The target was a DUF3558 domain-containing protein from Rhodococcus, possibly a single domain of it. Its site comprised a face of strands bordered by loops and a short stretch of helix, and the binder was an 80-residue minibinder with three helices.

Target sequence: MLVAGAVLLGGCSSGVEGSPVDAERWDPCSISPDAIAAAGLDPEYRNEGWGTGLVVEEWAKCSFKPPGTEVPYFLSVVSSVDHTIDEARRNSLNIDGRDIEVADRDGFQYRTRVGNTGRSCDIAVDLPPGVVVFAVLDMEELADNELCRLVLEHTNDLETSLPK

Starting binder: MKNKEEIEKIIQKAKKKLFKFYKKNPSSFFSFMPVSAFVDFLERIKLNPSKDKSYKELIEELDEATKEAIEFIKKIKEQQ

This is the structural model for those sequences.
Amino acid sequence: MLVAGAVLLGGCSSGVEGSPVDAERWDPCSISPDAIAAAGLDPEYRNEGWGTGLVVEEWAKCSFKPPGTEVPYFLSVVSSVDHTIDEARRNSLNIDGRDIEVADRDGFQYRTRVGNTGRSCDIAVDLPPGVVVFAVLDMEELADNELCRLVLEHTNDLETSLPK
Amino acid sequence: MKNKEEIEKIIQKAKKKLFKFYKKNPSSFFSFMPVSAFVDFLERIKLNPSKDKSYKELIEELDEATKEAIEFIKKIKEQQ
Repeated sequence: MLVAGAVLLGGCSSGVEGSPVDAERWDPCSISPDAIAAAGLDPEYRNEGWGTGLVVEEWAKCSFKPPGTEVPYFLSVVSSVDHTIDEARRNSLNIDGRDIEVADRDGFQYRTRVGNTGRSCDIAVDLPPGVVVFAVLDMEELADNELCRLVLEHTNDLETSLPK
Repeated sequence: MKNKEEIEKIIQKAKKKLFKFYKKNPSSFFSFMPVSAFVDFLERIKLNPSKDKSYKELIEELDEATKEAIEFIKKIKEQQ
């Protein structure tokens, strides 16, 4: 009986078998409505993710827009723990790149063109172990210098929403 | 009203085409950029369709944007 009582206690020998959670990825949709409004964007609008049934595993995404019925641009915010700011620096398709500071964080501002239809100005912000990218996207309605002015303004306004 | 539903269907087809290609080319840092921009571009069309564009013109614009996004992803992959 005591030998039978040496029951193989399968469940009691281990805790959770899953791996520990990897470095937690900051969710760009966690930016508060108040912070969005203070940045001059529509606090009642955000578009989380990549669309129904579509997954980009390495990147979380949230998009915001200015108030009103016209949509002259989106502010897109993407976050990853799998990539680094240096990868943005090394990509030759990024033009006019320059290192900047965003508050006390390392940043890299650059422009990207996706064919004839996509123009953006971006700021990649170091967020160890990964990166957050703020992007203002326009489709022929804003000048390039306006895109870069907007992304810098929004990045500075929203930097305080990033984790320390 | 009817245009919004038709636009949404076209948008979903374009998203599927791009994401099918993207899934074959995962893990490239900058391959997210054209996909992200494309998603935002499609959302803008849905929220604020141009009054001056015909249905045919809109389909052509979406087809061209999809092609351009795919070509951009190909260029990023060639750098790896």

Initially, binder helix 2 lay across the target's strands, helix 1 met the loop containing W50, and helix 3 reached L93 and V114. All structures and outcomes below are model predictions, plausible but untested by experiment. Each trial changed the binder of the best design so far, and only improvements were carried forward.

## Trial 1

On this prediction, F29I+F30Y+V39R would make binding much weaker. The loop phenylalanines had covered target W59, A88 and Y110, while V39 in helix 2 lay against target W50 and K61. Arginine might have repelled that lysine, but no reliable complex emerged to show it.

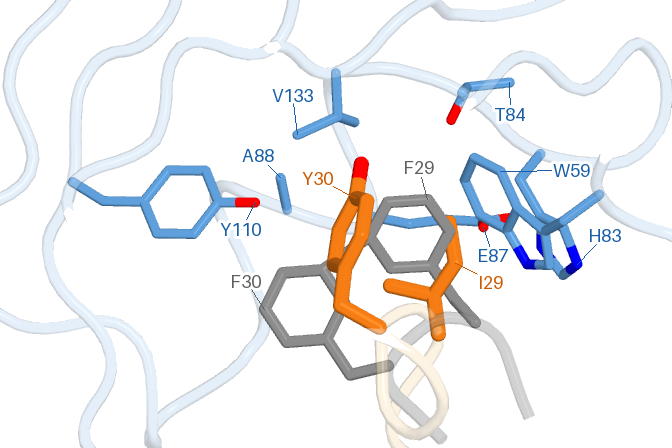
F30Y and F29I near target W59, A88 and Y110, with old side chains gray, new ones orange and target residues blue. In every panel, a dashed line is a polar contact in that particular model; the text counts only contacts that most of the models share.

## Trial 2

Against the starting design, F19H+A37P likely lost on binding. In helix 1, histidine gained a hydrogen bond to the target V55 backbone but gave up packing on W50 and V56. Proline reached target V114 and L137, yet may have strained helix 2.

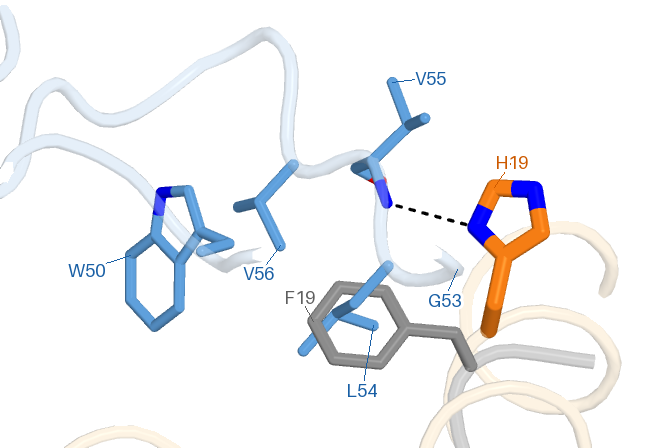
F19H near target W50, L54 and V55.

## Trial 3

Binding was evaluated for M33V+A65P, which hurt it in the model. M33 in helix 2 had only grazed target S120 and D122, and valine packed against V133 instead. Proline, possibly distorting helix 3, lost alanine's contact with target T117.

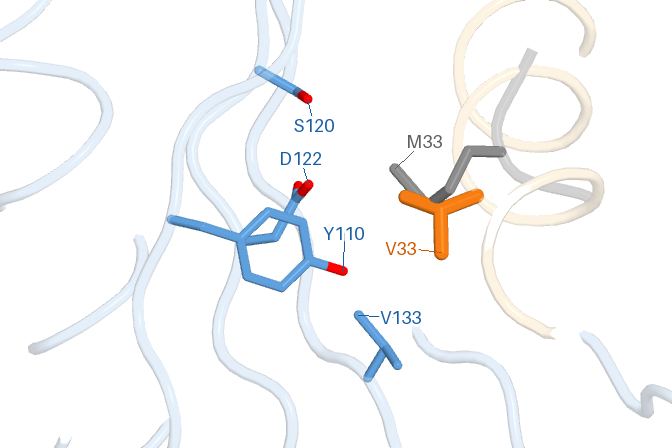
M33V near target S120, D122 and V133.

## Trial 4

Predicted binding under R44E+L47F+F72Q was impaired, and the binder shifted. In helix 2, E44 lost target V71, and F47 abandoned leucine's place among target Y45, K65, V71 and F74. In helix 3, polar Q72 kept target L93 but lost T112 and V114, suggesting poorer hydrophobic coverage.

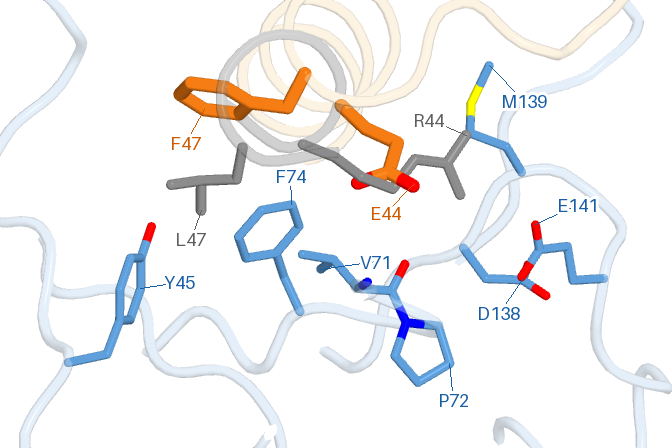
R44E and L47F near target Y45, V71 and F74.

## Trial 5

With E43V+R44L engineered in, the binder was expected to be a much looser partner. E43 had hydrogen-bonded to target Y45, and R44 had lain along V71, F74 and M139. Shorter, nonpolar replacements may have lacked the reach, although the variant could not be placed with confidence.

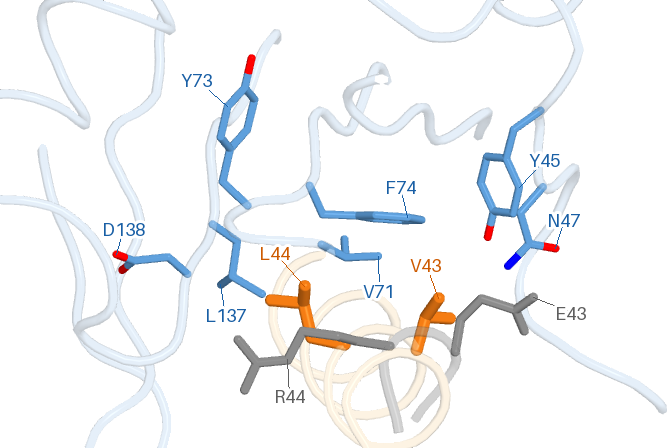
R44L and E43V near target Y45, V71 and F74.

## Trial 6

On this prediction, F29I+M33K would make binding much stronger. Where methionine had made little contact, lysine packed against target T112, hydrogen-bonded to S120 and formed a salt bridge with D122. I29 lost most of phenylalanine's packing, so charge pairing was the likelier source of the gain, though neither change was tested alone. Both were carried forward.

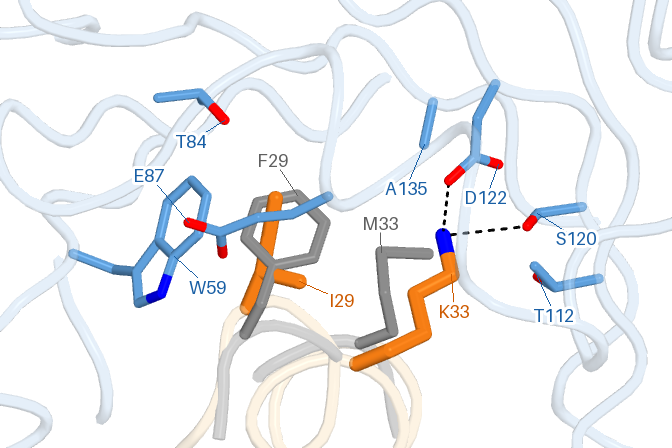
F29I and M33K near target W59, S120 and D122.

## Trial 7

Against the best design so far, F30N+K33G likely lost heavily on binding. Asparagine traded packing on target E87 and A88 for hydrogen bonds to N91 and N94. Glycine removed all of K33's contacts, including the salt bridge, and the new bonds apparently could not compensate.

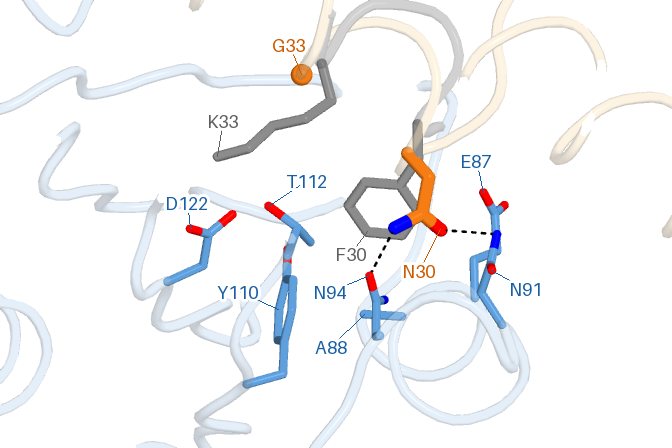
F30N and K33G near target A88, N91 and D122.

## Trial 8

Binding was evaluated for I29H+S36V+D40M, which was predicted to hurt it greatly. H29 found no stable contact. In helix 2, V36 lost serine's hydrogen bond to target S76, and M40 lost aspartate's salt bridge with K61 and hydrogen bond to S63. These polar target groups were probably left poorly paired.

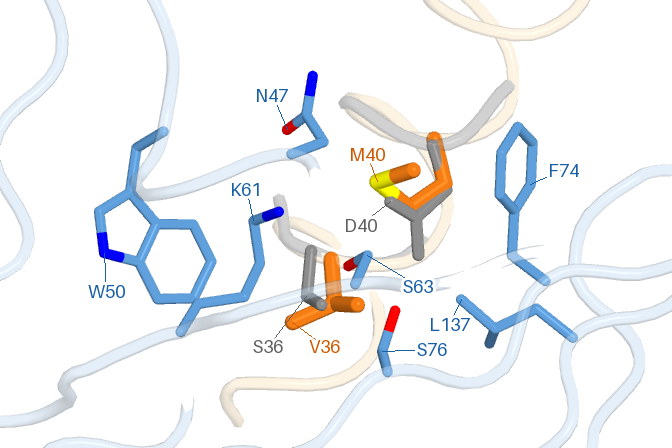
D40M and S36V near target K61, S63 and S76.

## Trial 9

Modelled binding under K15H+S28N+S36W was severely impaired. H15 in helix 1 gained a hydrogen bond to the target W50 backbone, and loop residue N28 remained peripheral. Tryptophan reached target V78, V133 and A135, but its bulk may have displaced the binder, which moved and lost F32's packing and K33's bond to target S120.

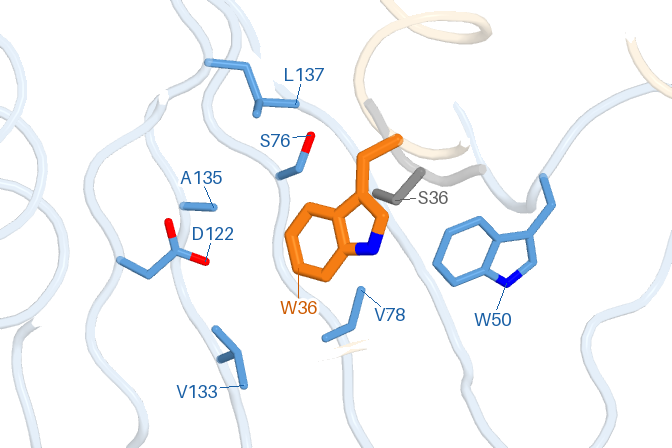
S36W near target S76, V78 and V133.

## Trial 10

With I29G+F32Y+L47K engineered in, the binder was expected to be a tighter partner. Isoleucine had scarcely met the target, whereas the glycine backbone hydrogen-bonded to W59, perhaps through added loop flexibility. Y32 in helix 2 kept target W59 and V78 and added W50. K47 retained leucine's contacts except target F74. The three were carried forward, their separate contributions unresolved.

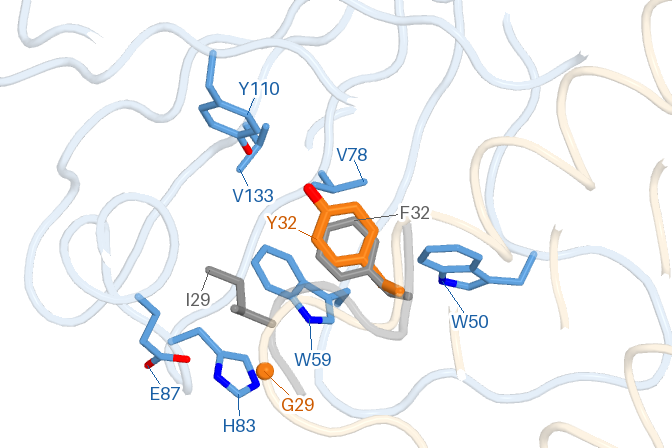
F32Y and I29G near target W50, W59 and V78.

## Trial 11

On this prediction, V39T+F41L+E43A would leave binding about the same. Along helix 2, T39 kept target W50 but lost K61, L41 loosened contact with target T117, and A43 still met target F74. The lost packing appeared dispensable.

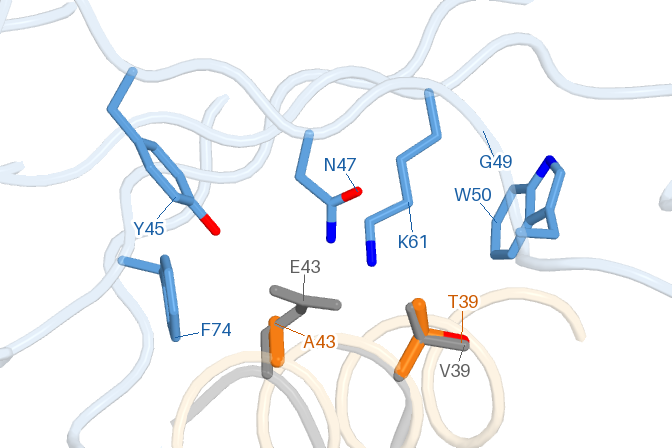
V39T and E43A near target W50, K61 and F74.

## Trial 12

Against the best design so far, K15G+G29I likely lost heavily on binding, and no dependable complex was obtained. K15 had only brushed the target, but glycine could have destabilized helix 1. Isoleucine, tolerated earlier at position 29, may now have disturbed the backbone bond to target W59.

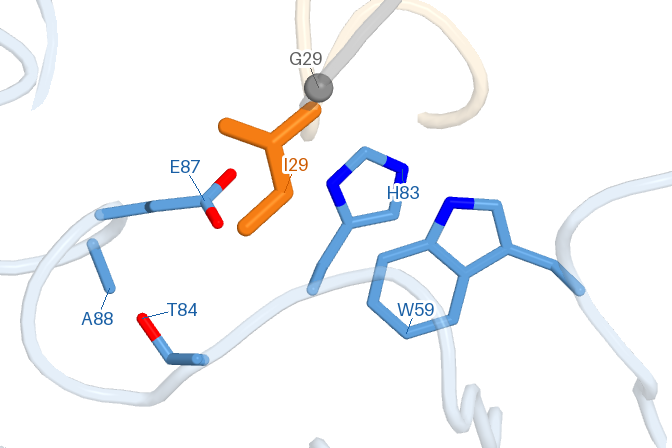
G29I near target W59, H83 and E87.

## Trial 13

Binding was evaluated for R44Y+Q80K, which hurt it badly in the model and left the binder's placement uncertain. Terminal Q80 had no persistent contact, so suspicion fell on the rigid ring replacing flexible R44 beside target V71 and M139.

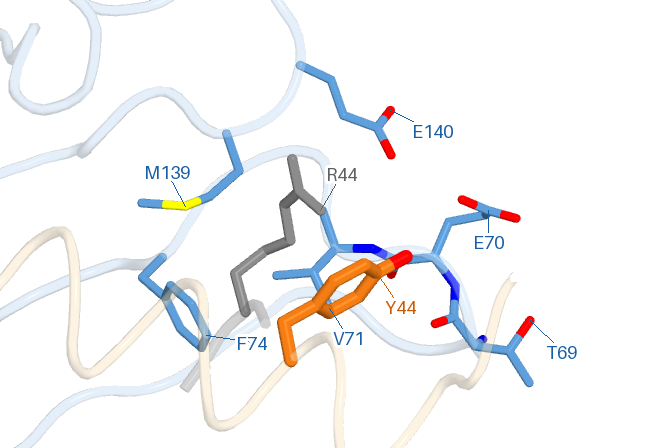
R44Y, overlaid on the earlier design's pose, near target V71 and M139.

## Trial 14

Predicted binding under F19L+D40E was severely impaired. L19 kept target L54 but lost G53. Glutamate retained the bonds to target K61 and S63 and added others to Y45 and N47, although packing on L137 disappeared, as did that of binder S36 and V39 on K61. These contacts did not readily explain so large a loss.

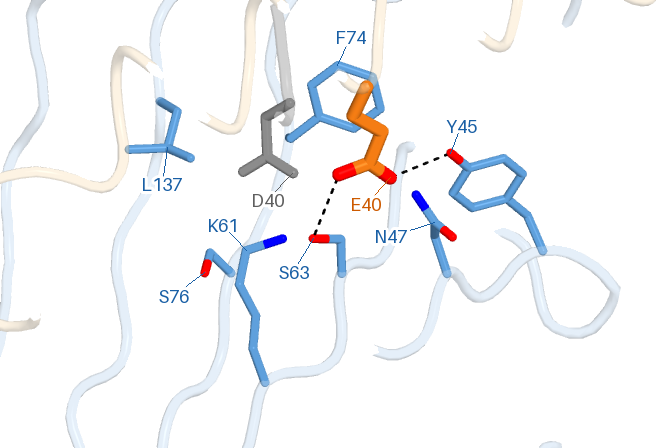
D40E near target N47, K61 and S63.

## Trial 15

With Y32F+E68K engineered in, the binder was expected to be a far looser partner. Y32, which had lain against target W50, W59 and V78, lost its hydroxyl. E68 in helix 3 had hydrogen-bonded to the target N116 backbone, which lysine might not reproduce. Without a credible complex, the cause remained open.

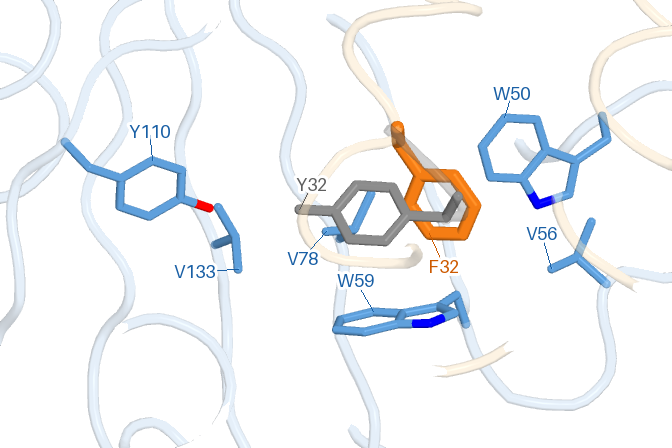
Y32F near target W50, W59 and V78.

## Trial 16

On this prediction, V35Y+E43L would make binding much weaker. In helix 2, tyrosine lost valine's contact with target W50, perhaps being too large, and leucine lost glutamate's packing on target F74. Binder K47 also parted from target K65.

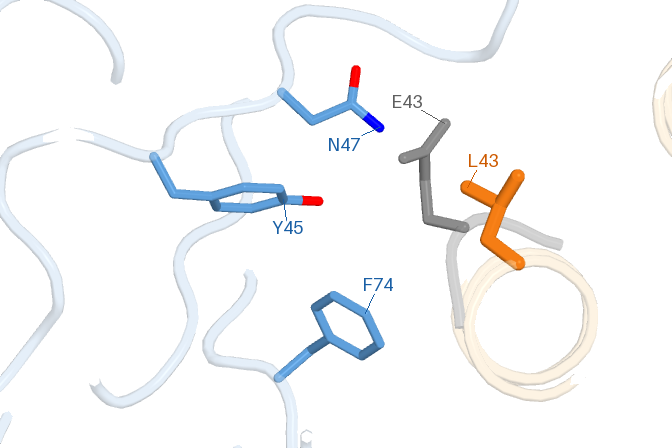
E43L near target Y45, N47 and F74.

## Trial 17

Against the best design so far, V35I+E68D likely tied on binding. Isoleucine still packed on target W50, and aspartate kept the bond to the target N116 backbone while adding contact with V114. Both conservative changes appeared to preserve the original roles.

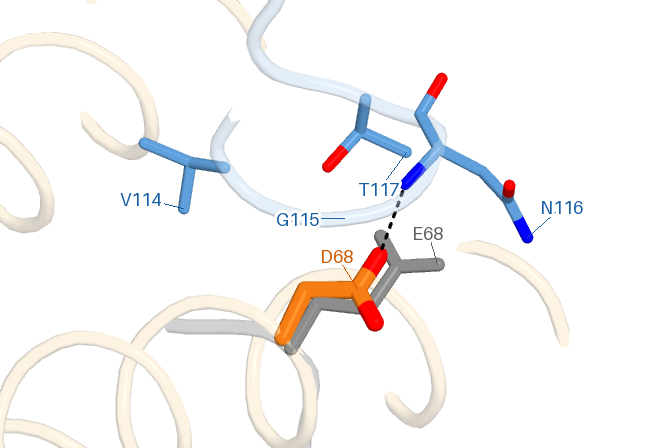
E68D near target V114, G115 and N116.

## Trial 18

Binding was evaluated for K33R+V35L+D40E, which was predicted to hurt it. Arginine kept the salt bridge with target D122 but lost T112 and S120. L35 added target L54, while E40 again lost target L137. Preserving charge was apparently insufficient without the original fit.

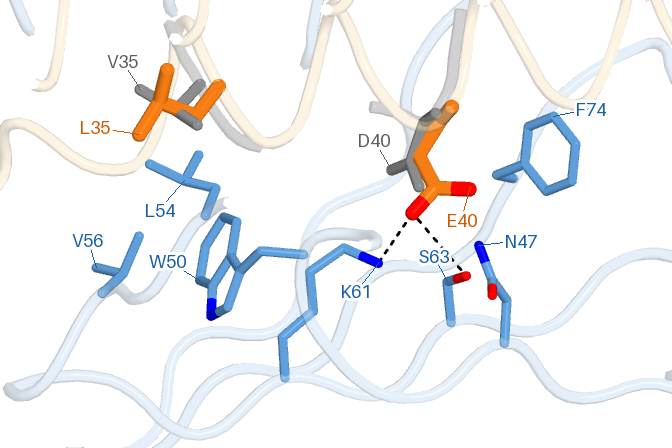
D40E and V35L near target W50, L54 and K61.

## Final design

The best design overall came from trial 10. It carried F29G+F32Y+M33K+L47K relative to the start and was predicted to bind much more strongly, with a confidently modelled interface.

Final binder: MKNKEEIEKIIQKAKKKLFKFYKKNPSSGFSYKPVSAFVDFLERIKKNPSKDKSYKELIEELDEATKEAIEFIKKIKEQQ

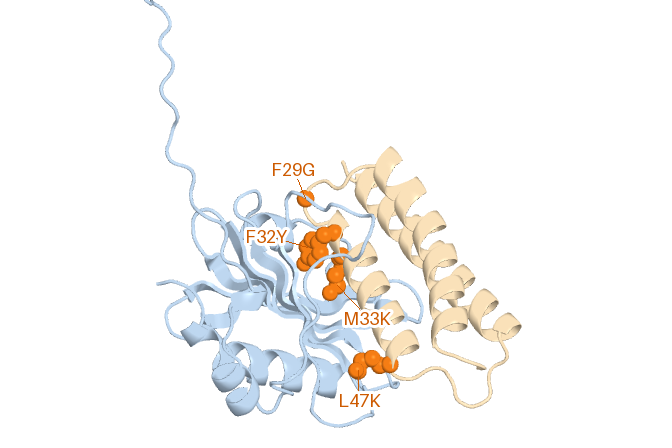
The final complex, with the target pale blue, the binder pale orange and side chains differing from the start as orange spheres.

The predictions favored closely fitted polar residues along binder helix 2: lysine at 33 for target S120 and D122, serine at 36 for S76, and aspartate at 40 for K61 and S63. Beside these, they favored glycine at 29 and tyrosine at 32 against target W59, and a compact aliphatic residue at 35 against W50. The best design also kept phenylalanines at 19, 30 and 72, long flexible side chains at 44 and 47 near target V71, and an acid at 68 facing the N116 backbone.

The predictions disfavored designs with helical prolines, bulky rings at 35, 36 or 44, a longer or nonpolar residue at 40, or reversed charge at 44 or 68. Because changes were always tested in combination, these preferences remained inferences.